Engineer: A loop tyrosine sits amid the binding site on our target, a DUF771 domain-containing protein from Enterococcus. The binder is an antibody Fv, numbered sequentially along each chain.

Target: MATQQIEAKVTIDIPDNLILVERVRLKELEDKEFAGQTFTMKDFSARANRSSTWLKDNILNNPSLIKKLDVENGGWVYYPYSQSDRWLFKSQGLIEFIDNELWKYLRRET

Starting binder: VH: QVQLQESGPGLVKPSQTLSLTCSFSGFSLTTGQVAYGWIRQPSGKGLEWLAYIDYEDEKYYNPSLKSRLTISKDTSKNQVSLKITSVTAADTAVYFCARARIGSLDYWGQGTLVTVSS VL: DIQMTQSTSSLSASVGDRVTITCRASQRLRHRLAWYQQKPGKAVKLLIYYVAELRSGVPSRFSGSGSGTDYTLTISSLQQEDFATYFCQQQHTASPTFGQGTKLEIK

Predicted structure:
Amino acid sequence: MATQQIEAKVTIDIPDNLILVERVRLKELEDKEFAGQTFTMKDFSARANRSSTWLKDNILNNPSLIKKLDVENGGWVYYPYSQSDRWLFKSQGLIEFIDNELWKYLRRET
Amino acid sequence: QVQLQESGPGLVKPSQTLSLTCSFSGFSLTTGQVAYGWIRQPSGKGLEWLAYIDYEDEKYYNPSLKSRLTISKDTSKNQVSLKITSVTAADTAVYFCARARIGSLDYWGQGTLVTVSS
Amino acid sequence: DIQMTQSTSSLSASVGDRVTITCRASQRLRHRLAWYQQKPGKAVKLLIYYVAELRSGVPSRFSGSGSGTDYTLTISSLQQEDFATYFCQQQHTASPTFGQGTKLEIK
């Protein structure tokens, strides 16, 4: 049985509180936001828009933060055991830090 | 609570192979960003690092001893092992295992004395 | 290899004294400098990591400081249980090295 169709031109207003996004893009955003993934120093640097040196000097090796950031104390930083090991971060904690805390350390530059 | 316990032969004859085992409890060897190592201390002397093996099975050896050392990890038994070949009296020491994390050795075993004597 | 030098092998002090133990590295370290306490027949204890971070459960009378090549461990008011041997250690490279140790003895 063939399907019958009628073509119509319809204008649909998008409410101010909604946006259209591609299905692939939405999945990418959801995967990044809700994934239990680990991020690398490259990821941290890109998201913070700061060099790895700046992040180490001001955040990761900051004496007032080290214990709080350490995953063994409930933080989000997997500190390297030596210089030969790499930096890894819990994605949710890193994102929350960038959104809510990073601005405090940007003020110190002047 | 993390605990480490060394196990070794006590006495080894010169030219033989010394085998040591470290058993971990309260901690899984699969935990990331951690290395497991061996340190020794001859009587009345300082500490000498021997080897690390990390969570990804990367191995690091003291360069002066590298040709004689073999480190291994058995995650199913929660054990780390060290072999030292061709031992001499200079290898007589207390042997410690330790966990390396956050740029330090945060847990150590009690140590086991190994004497090399004919 | 990075050599770690503790120039004082033995130090005498009394309970209540302020004690400073020094450690020098043969090249600049960044942050991976630790201090350990060793007593005969006991497991070695980590006191300070990352130059100045006090390990949980270590008394606040212990503190660490330093940068570059020169590092110190300070005990602000020496207690009876603090008489022990103290080692510094670098983990800046993949081959960690220890200072020779400083034995702290009762005067």
């Amino acid at each position: 049985m063939a399907t019958q169709q009628i073509e119509a031109k319809v204008t649909i207003d998008i409410p101010d509180n909604l946006i259209l996004v591609e299905r692939v893009r939405l999945k990418e955003l959801e995967d990044k936001e809700f994934a239990g993934q680990t991020f690398t120093m490259k990821d941290f640097s890109a998201r913070a828009n700061r060099s790895s040196t700046w992040l180490k000097d001001n955040i990761l090796n900051n004496p007032s933060l080290i214990k709080k950031l350490d995953v063994e104390n409930g933080g989000w930083v997997y500190y390297p055991y030596s210089q030969s090991d790499r930096w890894l971060f819990k994605s949710q904690g890193l994102i929350e830090f960038i959104d809510n805390e990073l601005w405090k350390y940007l003020r110190r530059e002047t | 609570q993390v605990q480490l316990q060394e196990s070794g032969p006590g006495l080894v004859k010169p030219s033989q192979t010394l085998s040591l085992t470290c058993s971990f409890s309260g901690f899984s060897l699969t935990t990331g960003q951690v290395a497991y190592g061996w340190i020794r201390q001859p009587s009345g002397k300082g500490l000498e690092w021997l080897a690390y093996i990390d969570y990804e099975d990367e191995k690091y050896y003291n360069p002066s001893l590298k040709s004689r050392l073999t480190i291994s990890k058995d995650t199913s038994k929660n054990q780390v092992s060290l072999k030292i070949t061709s031992v001499t009296a200079a290898d007589t020491a207390v042997y410690f295992c330790a966990r390396a994390r956050i740029g330090s050795l945060d847990y150590w075993g009690q140590g086991t004395l190994v004497t090399v004597s004919s | 290899d990075i050599q770690m030098t503790q120039s004082t092998s033995s130090l005498s002090a009394s309970v209540g004294d302020r004690v400073t133990i020094t450690c020098r590295a043969s090249q600049r370290l960044r942050h991976r400098l630790a201090w350990y306490q060793q007593k005969p027949g006991k497991a070695v204890k980590l006191l300070i990591y990352y130059v100045a971070e006090l390990r949980s459960g270590v008394p606040s009378r212990f503190s660490g400081s330093g940068s570059g090549t020169d590092y110190t461990l300070t005990i602000s008011s020496l207690q009876q249980e603090d008489f022990a041997t103290y080692f510094c250690q670098q983990q800046h490279t993949a081959s960690p090295t220890f200072g020779q140790g400083t034995k702290l003895e009762i005067k």

Analyst: That is target Tyr81, which both antibody chains contact. All structures and binding effects here are computed, not measured. Each round modifies the template, the best design so far.

Engineer: Does heavy-chain Arg101→Leu make a stronger or weaker binder?

Analyst: A far weaker one, as predicted. Arginine forms salt bridges with target Asp70 and Glu72. The variant has no reliable pose, probably because leucine cannot pair with those acids.

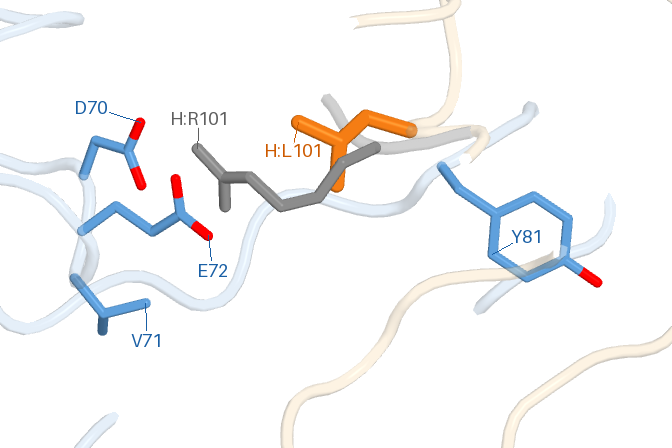
Heavy-chain Arg101→Leu overlaid on the earlier pose, with the old side chain gray, the new one orange, and target Asp70, Val71, Glu72 and Tyr81 blue. In every panel, a dashed line is a polar contact in that particular model; the text counts only contacts that most of the models share.

Engineer: Does light-chain Arg32→Phe enhance binding?

Analyst: Yes, predicted binding improves, and this becomes the template. Arginine lies against target Ser82, while phenylalanine covers Gln83 too, so a flat ring may suit this loop. Light-chain Tyr50 also gains a hydrogen bond to target Asn61.

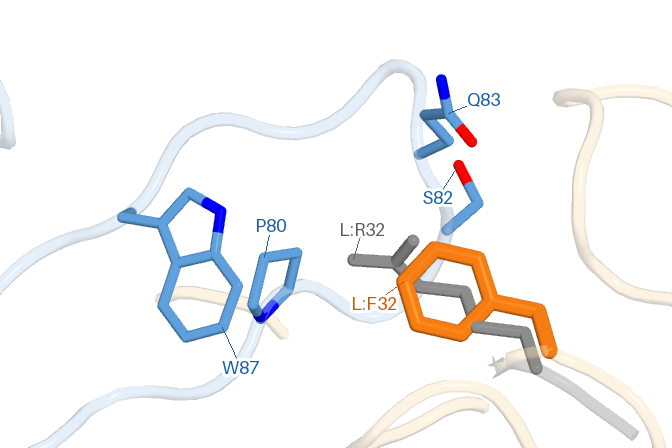
Light-chain Arg32→Phe beside target Ser82 and Gln83.

Engineer: Is heavy-chain Tyr60→Asn with light-chain Leu54→Phe an improvement?

Analyst: No, it is a large predicted step backward, with no dependable pose. The tyrosine only grazes target Tyr81, and the leucine bonds to target Lys67 through its backbone. Those contacts don't explain the loss.

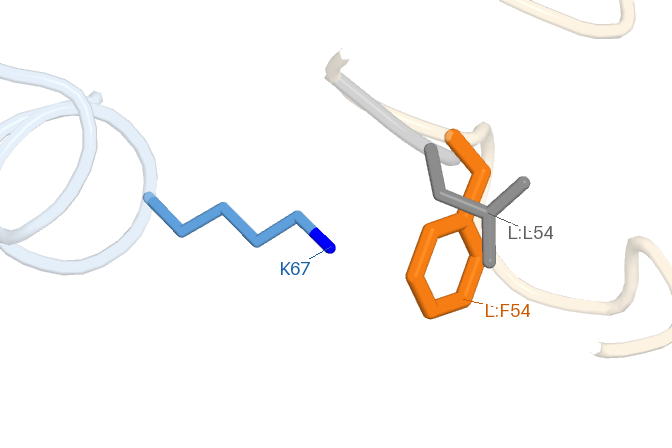
Light-chain Leu54→Phe beside target Lys67.

Engineer: Take heavy-chain Gln33→Asp and Ala35→Phe. Does binding drop?

Analyst: Yes, modelled binding drops steeply, leaving no trustworthy pose. Glutamine hydrogen-bonds to target Asp85 and the Arg86 backbone, while alanine meets target Tyr81. Aspartate might repel Asp85, or phenylalanine might crowd Tyr81.

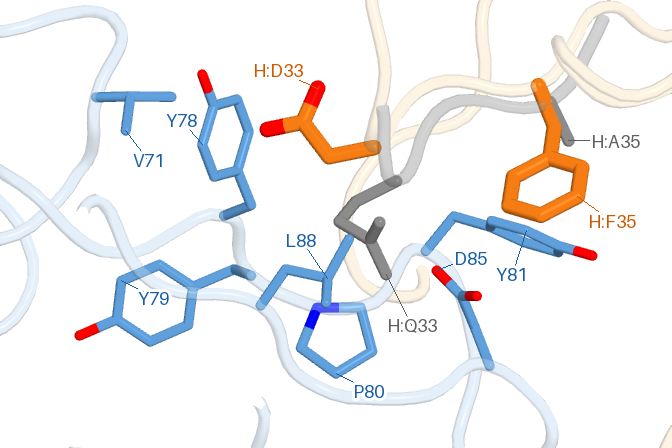
Heavy-chain Gln33→Asp and Ala35→Phe overlaid on the earlier pose, near target Tyr78, Tyr81 and Asp85.

Engineer: Your verdict on heavy-chain Ile102→Pro: tighter, looser or the same?

Analyst: Much looser in the prediction, with no convincing pose. Isoleucine rests on target Tyr79. Proline may lose that packing and bend the binder loop that carries Arg101.

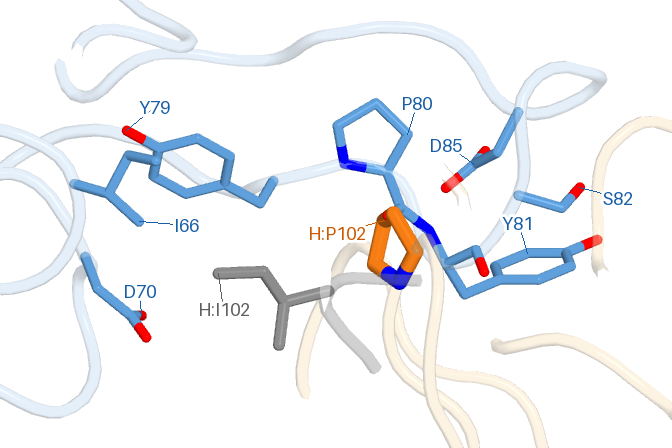
Heavy-chain Ile102→Pro overlaid on the earlier pose, near target Tyr79 and Pro80.

Engineer: Is heavy-chain Gly32→Phe stronger or weaker than the template?

Analyst: Stronger, by prediction, and it carries forward. Glycine hardly reaches target Tyr78, whereas phenylalanine contacts target Thr38, Tyr78 and Leu88, plausibly burying a largely nonpolar patch. Heavy-chain Gln33 adds a backbone hydrogen bond with target Tyr81.

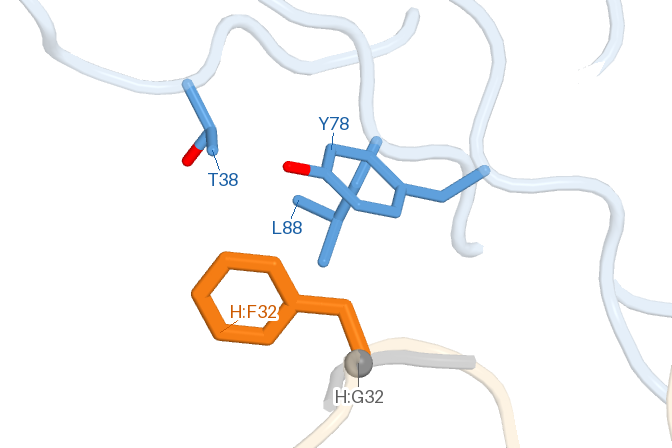
Heavy-chain Gly32→Phe beside target Thr38, Tyr78 and Leu88.

Engineer: Does light-chain Glu53→Val enhance binding?

Analyst: No, computed binding is about the same, so the template stays. Contact moves from target Ile66 to Lys67, apparently an even trade.

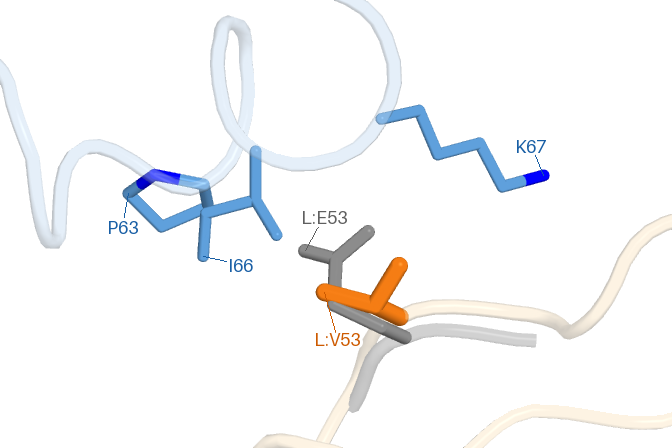
Light-chain Glu53→Val beside target Pro63, Ile66 and Lys67.

Engineer: Does heavy-chain Phe32→Leu with light-chain Tyr50→Leu improve on the template?

Analyst: No, it is a predicted step backward. The heavy-chain leucine keeps target Tyr78 but loses Thr38 and Leu88, while the light-chain leucine still meets target Ile66. Reduced coverage may be responsible, though neither substitution is isolated.

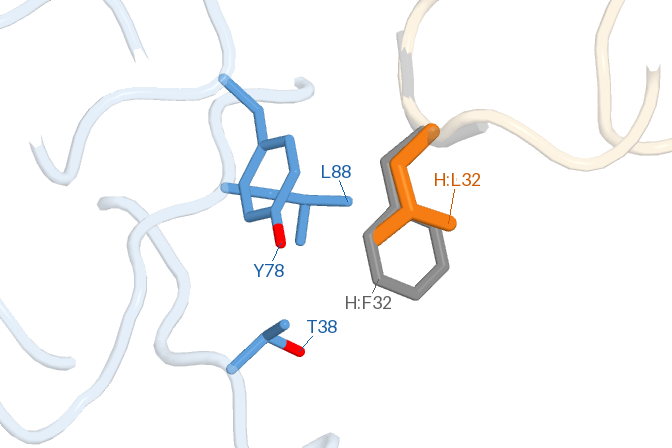
Heavy-chain Phe32→Leu beside target Thr38, Tyr78 and Leu88.

Engineer: With heavy-chain Ala35→Glu and Tyr60→His, does binding drop?

Analyst: Yes, it is expected to drop sharply, and no reliable pose emerges. Alanine sits against target Tyr81, which the binder's tyrosine only brushes. A larger, charged replacement for alanine may fit poorly, but histidine could also contribute.

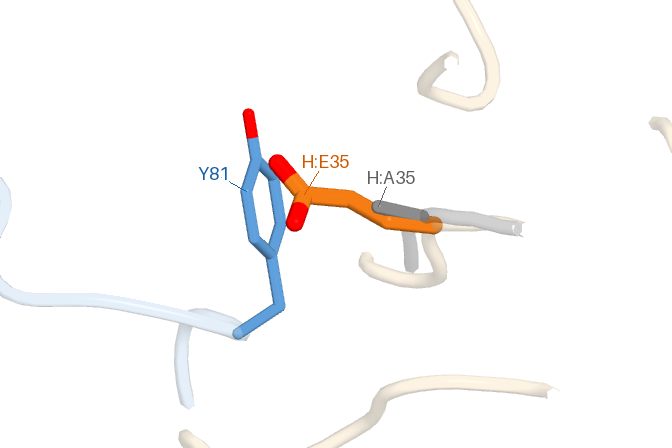
Heavy-chain Ala35→Glu overlaid on the earlier pose, near target Tyr81.

Engineer: Heavy-chain Gly103→Arg with light-chain Arg30→Lys: tighter, looser or the same?

Analyst: Far looser, as modelled. The new arginine keeps glycine's backbone bonds to target Pro80 and Tyr81 and reaches Ser82 and Gln83. However, the pose shifts and light-chain Phe32 loses those last two contacts, suggesting competition for space. The lysine also fails to keep a salt bridge to target Asp57.

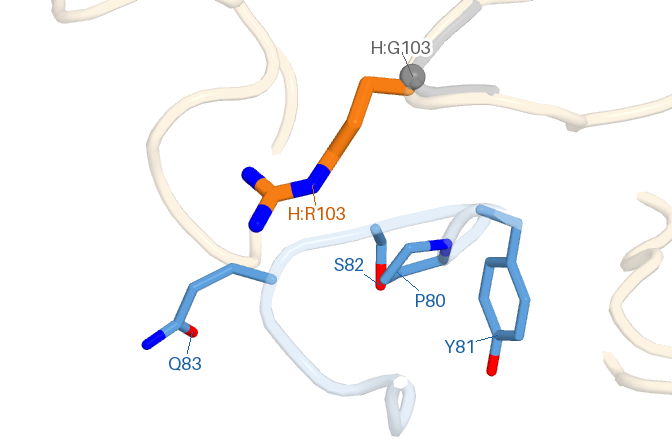
Heavy-chain Gly103→Arg beside target Pro80, Tyr81, Ser82 and Gln83.

Engineer: Does light-chain His92→Tyr give a stronger or weaker binder?

Analyst: A weaker one, by prediction. Tyrosine retains histidine's packing and backbone bond with target Gln83 and adds another hydrogen bond, so local contacts don't explain it. Elsewhere, heavy-chain Gln33 loses its backbone bond with target Tyr81.

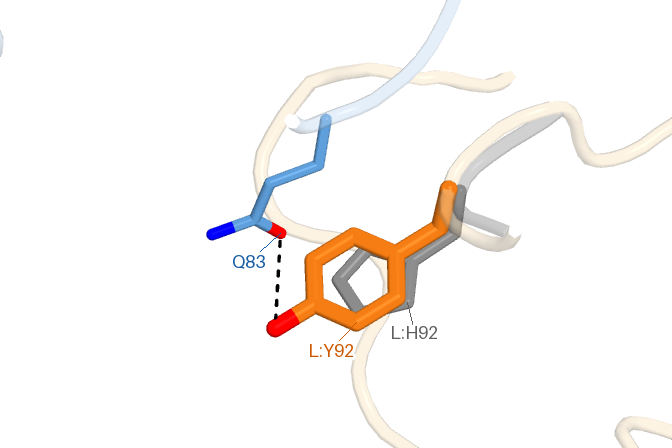
Light-chain His92→Tyr beside target Gln83.

Engineer: Does heavy-chain Gln33→Asn with light-chain Arg30→Asp enhance binding?

Analyst: Yes, computed binding improves, and both enter the template. The shorter amide hydrogen-bonds to the target backbone at Tyr78 and Arg86, where glutamine's partners are Tyr81 and Arg86. Aspartate gives up the salt bridge to target Asp57 and merely skims Gln83, while light-chain Tyr50 gains contact with target Tyr79. The credit cannot be divided.

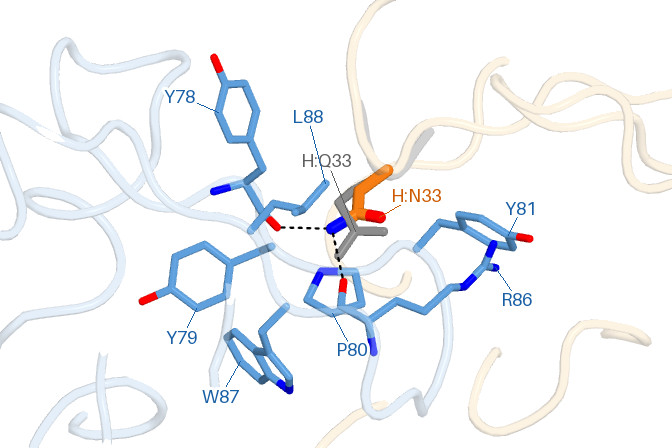
Heavy-chain Gln33→Asn beside target Tyr78, Tyr81 and Arg86.

Engineer: Are heavy-chain Asp54→Tyr and Ile102→Leu together an improvement?

Analyst: No, they are a major predicted setback. Tyrosine trades aspartate's hydrogen bond to target Tyr81 for one to Asp85, and light-chain Gln91 loses its bond to the Tyr81 backbone. Leucine, like isoleucine, touches target Tyr79. Disturbance around Tyr81 is plausible, but either substitution could matter.

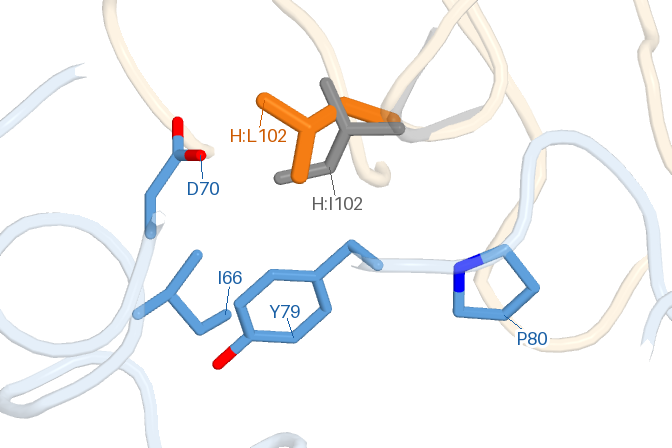
Heavy-chain Ile102→Leu beside target Ile66 and Tyr79.

Engineer: Judge heavy-chain Gly103→Ile: does binding drop?

Analyst: Yes, modelled binding drops. Isoleucine keeps the backbone bond with target Pro80, loses the one with Tyr81, and takes over target Ser82 from light-chain Phe32. As with arginine, a side chain here seems to intrude.

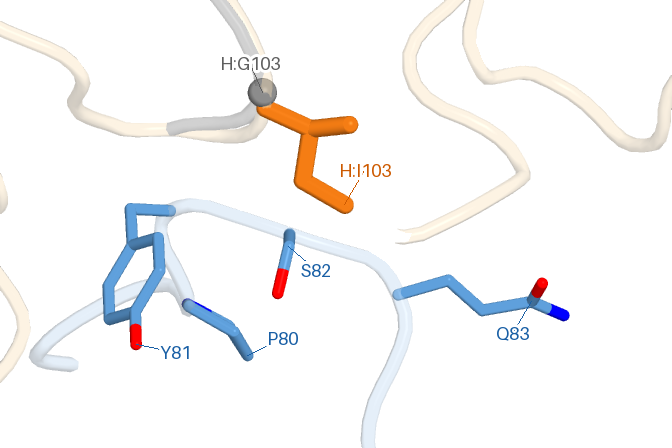
Heavy-chain Gly103→Ile beside target Pro80, Tyr81 and Ser82.

Engineer: What is the verdict on light-chain Tyr50→Trp with Glu53→Val?

Analyst: Tighter predicted binding, making this the template. Tryptophan preserves tyrosine's hydrogen bond to target Asn61 and its packing against Ile66 and Tyr79, then extends to Pro80 and Trp87. Valine adds target Lys67 to glutamate's Ile66 contact. Since valine alone is neutral on an earlier template, the larger ring probably drives the gain.

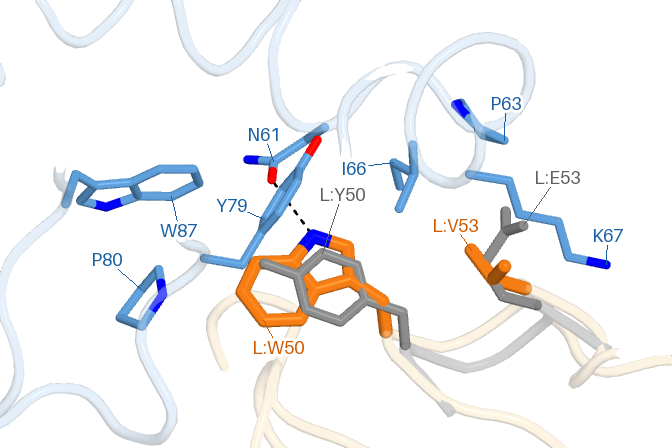
Light-chain Tyr50→Trp and Glu53→Val among target Asn61, Ile66, Lys67, Tyr79, Pro80 and Trp87.

Engineer: Is light-chain Gln91→Ser stronger or weaker?

Analyst: Neither; expected binding is comparable, and the template stands. Serine loses glutamine's hydrogen bond to the target Tyr81 backbone. Heavy-chain Tyr52 gains contact with that residue, perhaps compensating.

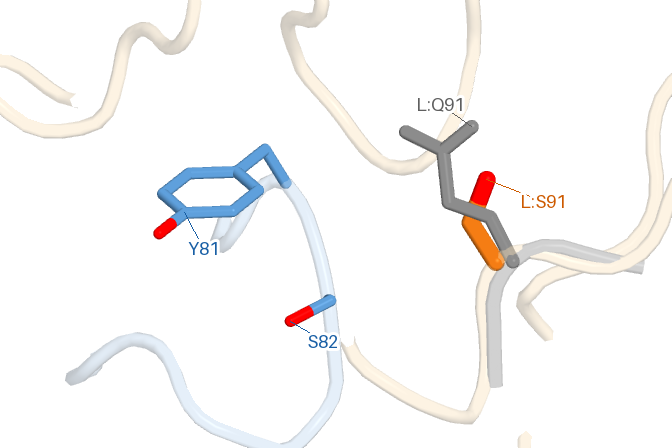
Light-chain Gln91→Ser beside target Tyr81 and Ser82.

Engineer: Does light-chain Arg55→Phe enhance binding?

Analyst: No, predicted binding is essentially unaltered, so arginine stays. It only brushes target Lys67, and phenylalanine makes no lasting contact, suggesting a peripheral position.

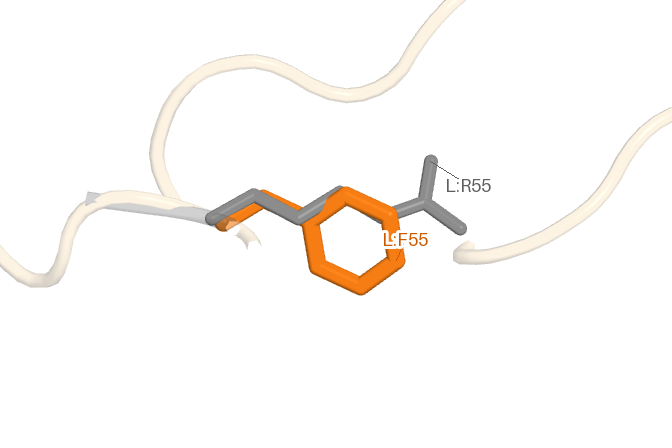
Light-chain Arg55→Phe, with no target residue near enough to show.

Engineer: Is heavy-chain Asn33→Arg with light-chain His92→Tyr an improvement?

Analyst: No, it is a computed step backward. Arginine turns a hydrogen bond with target Asp85 into a salt bridge but loses the bond to the Tyr78 backbone, and heavy-chain Phe32 leaves target Thr38. Tyrosine loses a hydrogen bond to target Gln83. Because tyrosine is also unfavorable alone, arginine's share is uncertain.

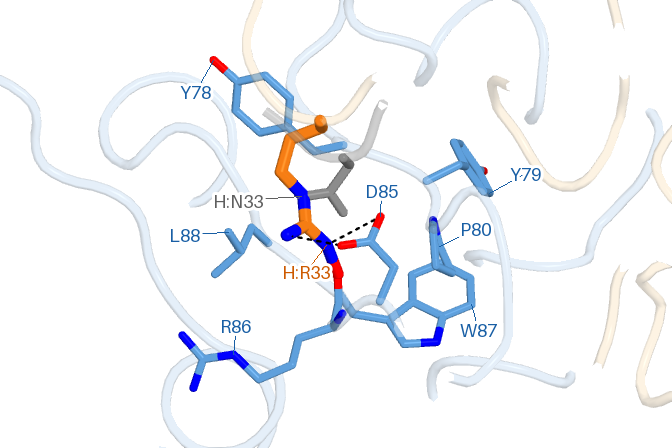
Heavy-chain Asn33→Arg beside target Tyr78, Asp85 and Arg86.

Engineer: Which design ranks highest overall?

Analyst: The one combining heavy-chain Gly32→Phe and Gln33→Asn with light-chain Arg30→Asp, Arg32→Phe, Tyr50→Trp and Glu53→Val. It is predicted to bind far better than the start, with a confidently modelled interface.

Final binder: VH: QVQLQESGPGLVKPSQTLSLTCSFSGFSLTTFNVAYGWIRQPSGKGLEWLAYIDYEDEKYYNPSLKSRLTISKDTSKNQVSLKITSVTAADTAVYFCARARIGSLDYWGQGTLVTVSS VL: DIQMTQSTSSLSASVGDRVTITCRASQRLDHFLAWYQQKPGKAVKLLIYWVAVLRSGVPSRFSGSGSGTDYTLTISSLQQEDFATYFCQQQHTASPTFGQGTKLEIK

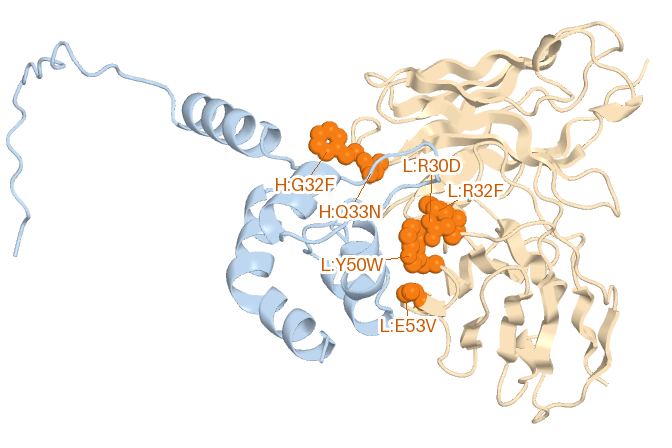
The final complex, with the target pale blue, the binder pale orange and side chains that differ from the start as orange spheres.

Engineer: What does this target want from a binder?

Analyst: The predictions favor aromatic rings around the target loop from Tyr78 to Leu88. Heavy-chain Phe32 covers target Thr38, Tyr78 and Leu88; light-chain Phe32 lies along target Pro80 to Gln83; and light-chain Trp50 spans the loop and the helical target residues Asn61 and Ile66.

On the heavy chain, they favor positive Arg101 facing the target's acids, nonpolar Ile102 against target Tyr79, and a short amide at 33 to reach the target backbone. Around target Tyr81, they favor keeping heavy-chain Gly103 and, on evidence from paired substitutions only, small Ala35 and hydrogen-bonding Asp54.

They disfavor removing the charge at heavy-chain 101, proline at 102, bulk at 103, and tyrosine at light-chain 92. An added contact can accompany weaker predicted binding when contacts elsewhere are lost.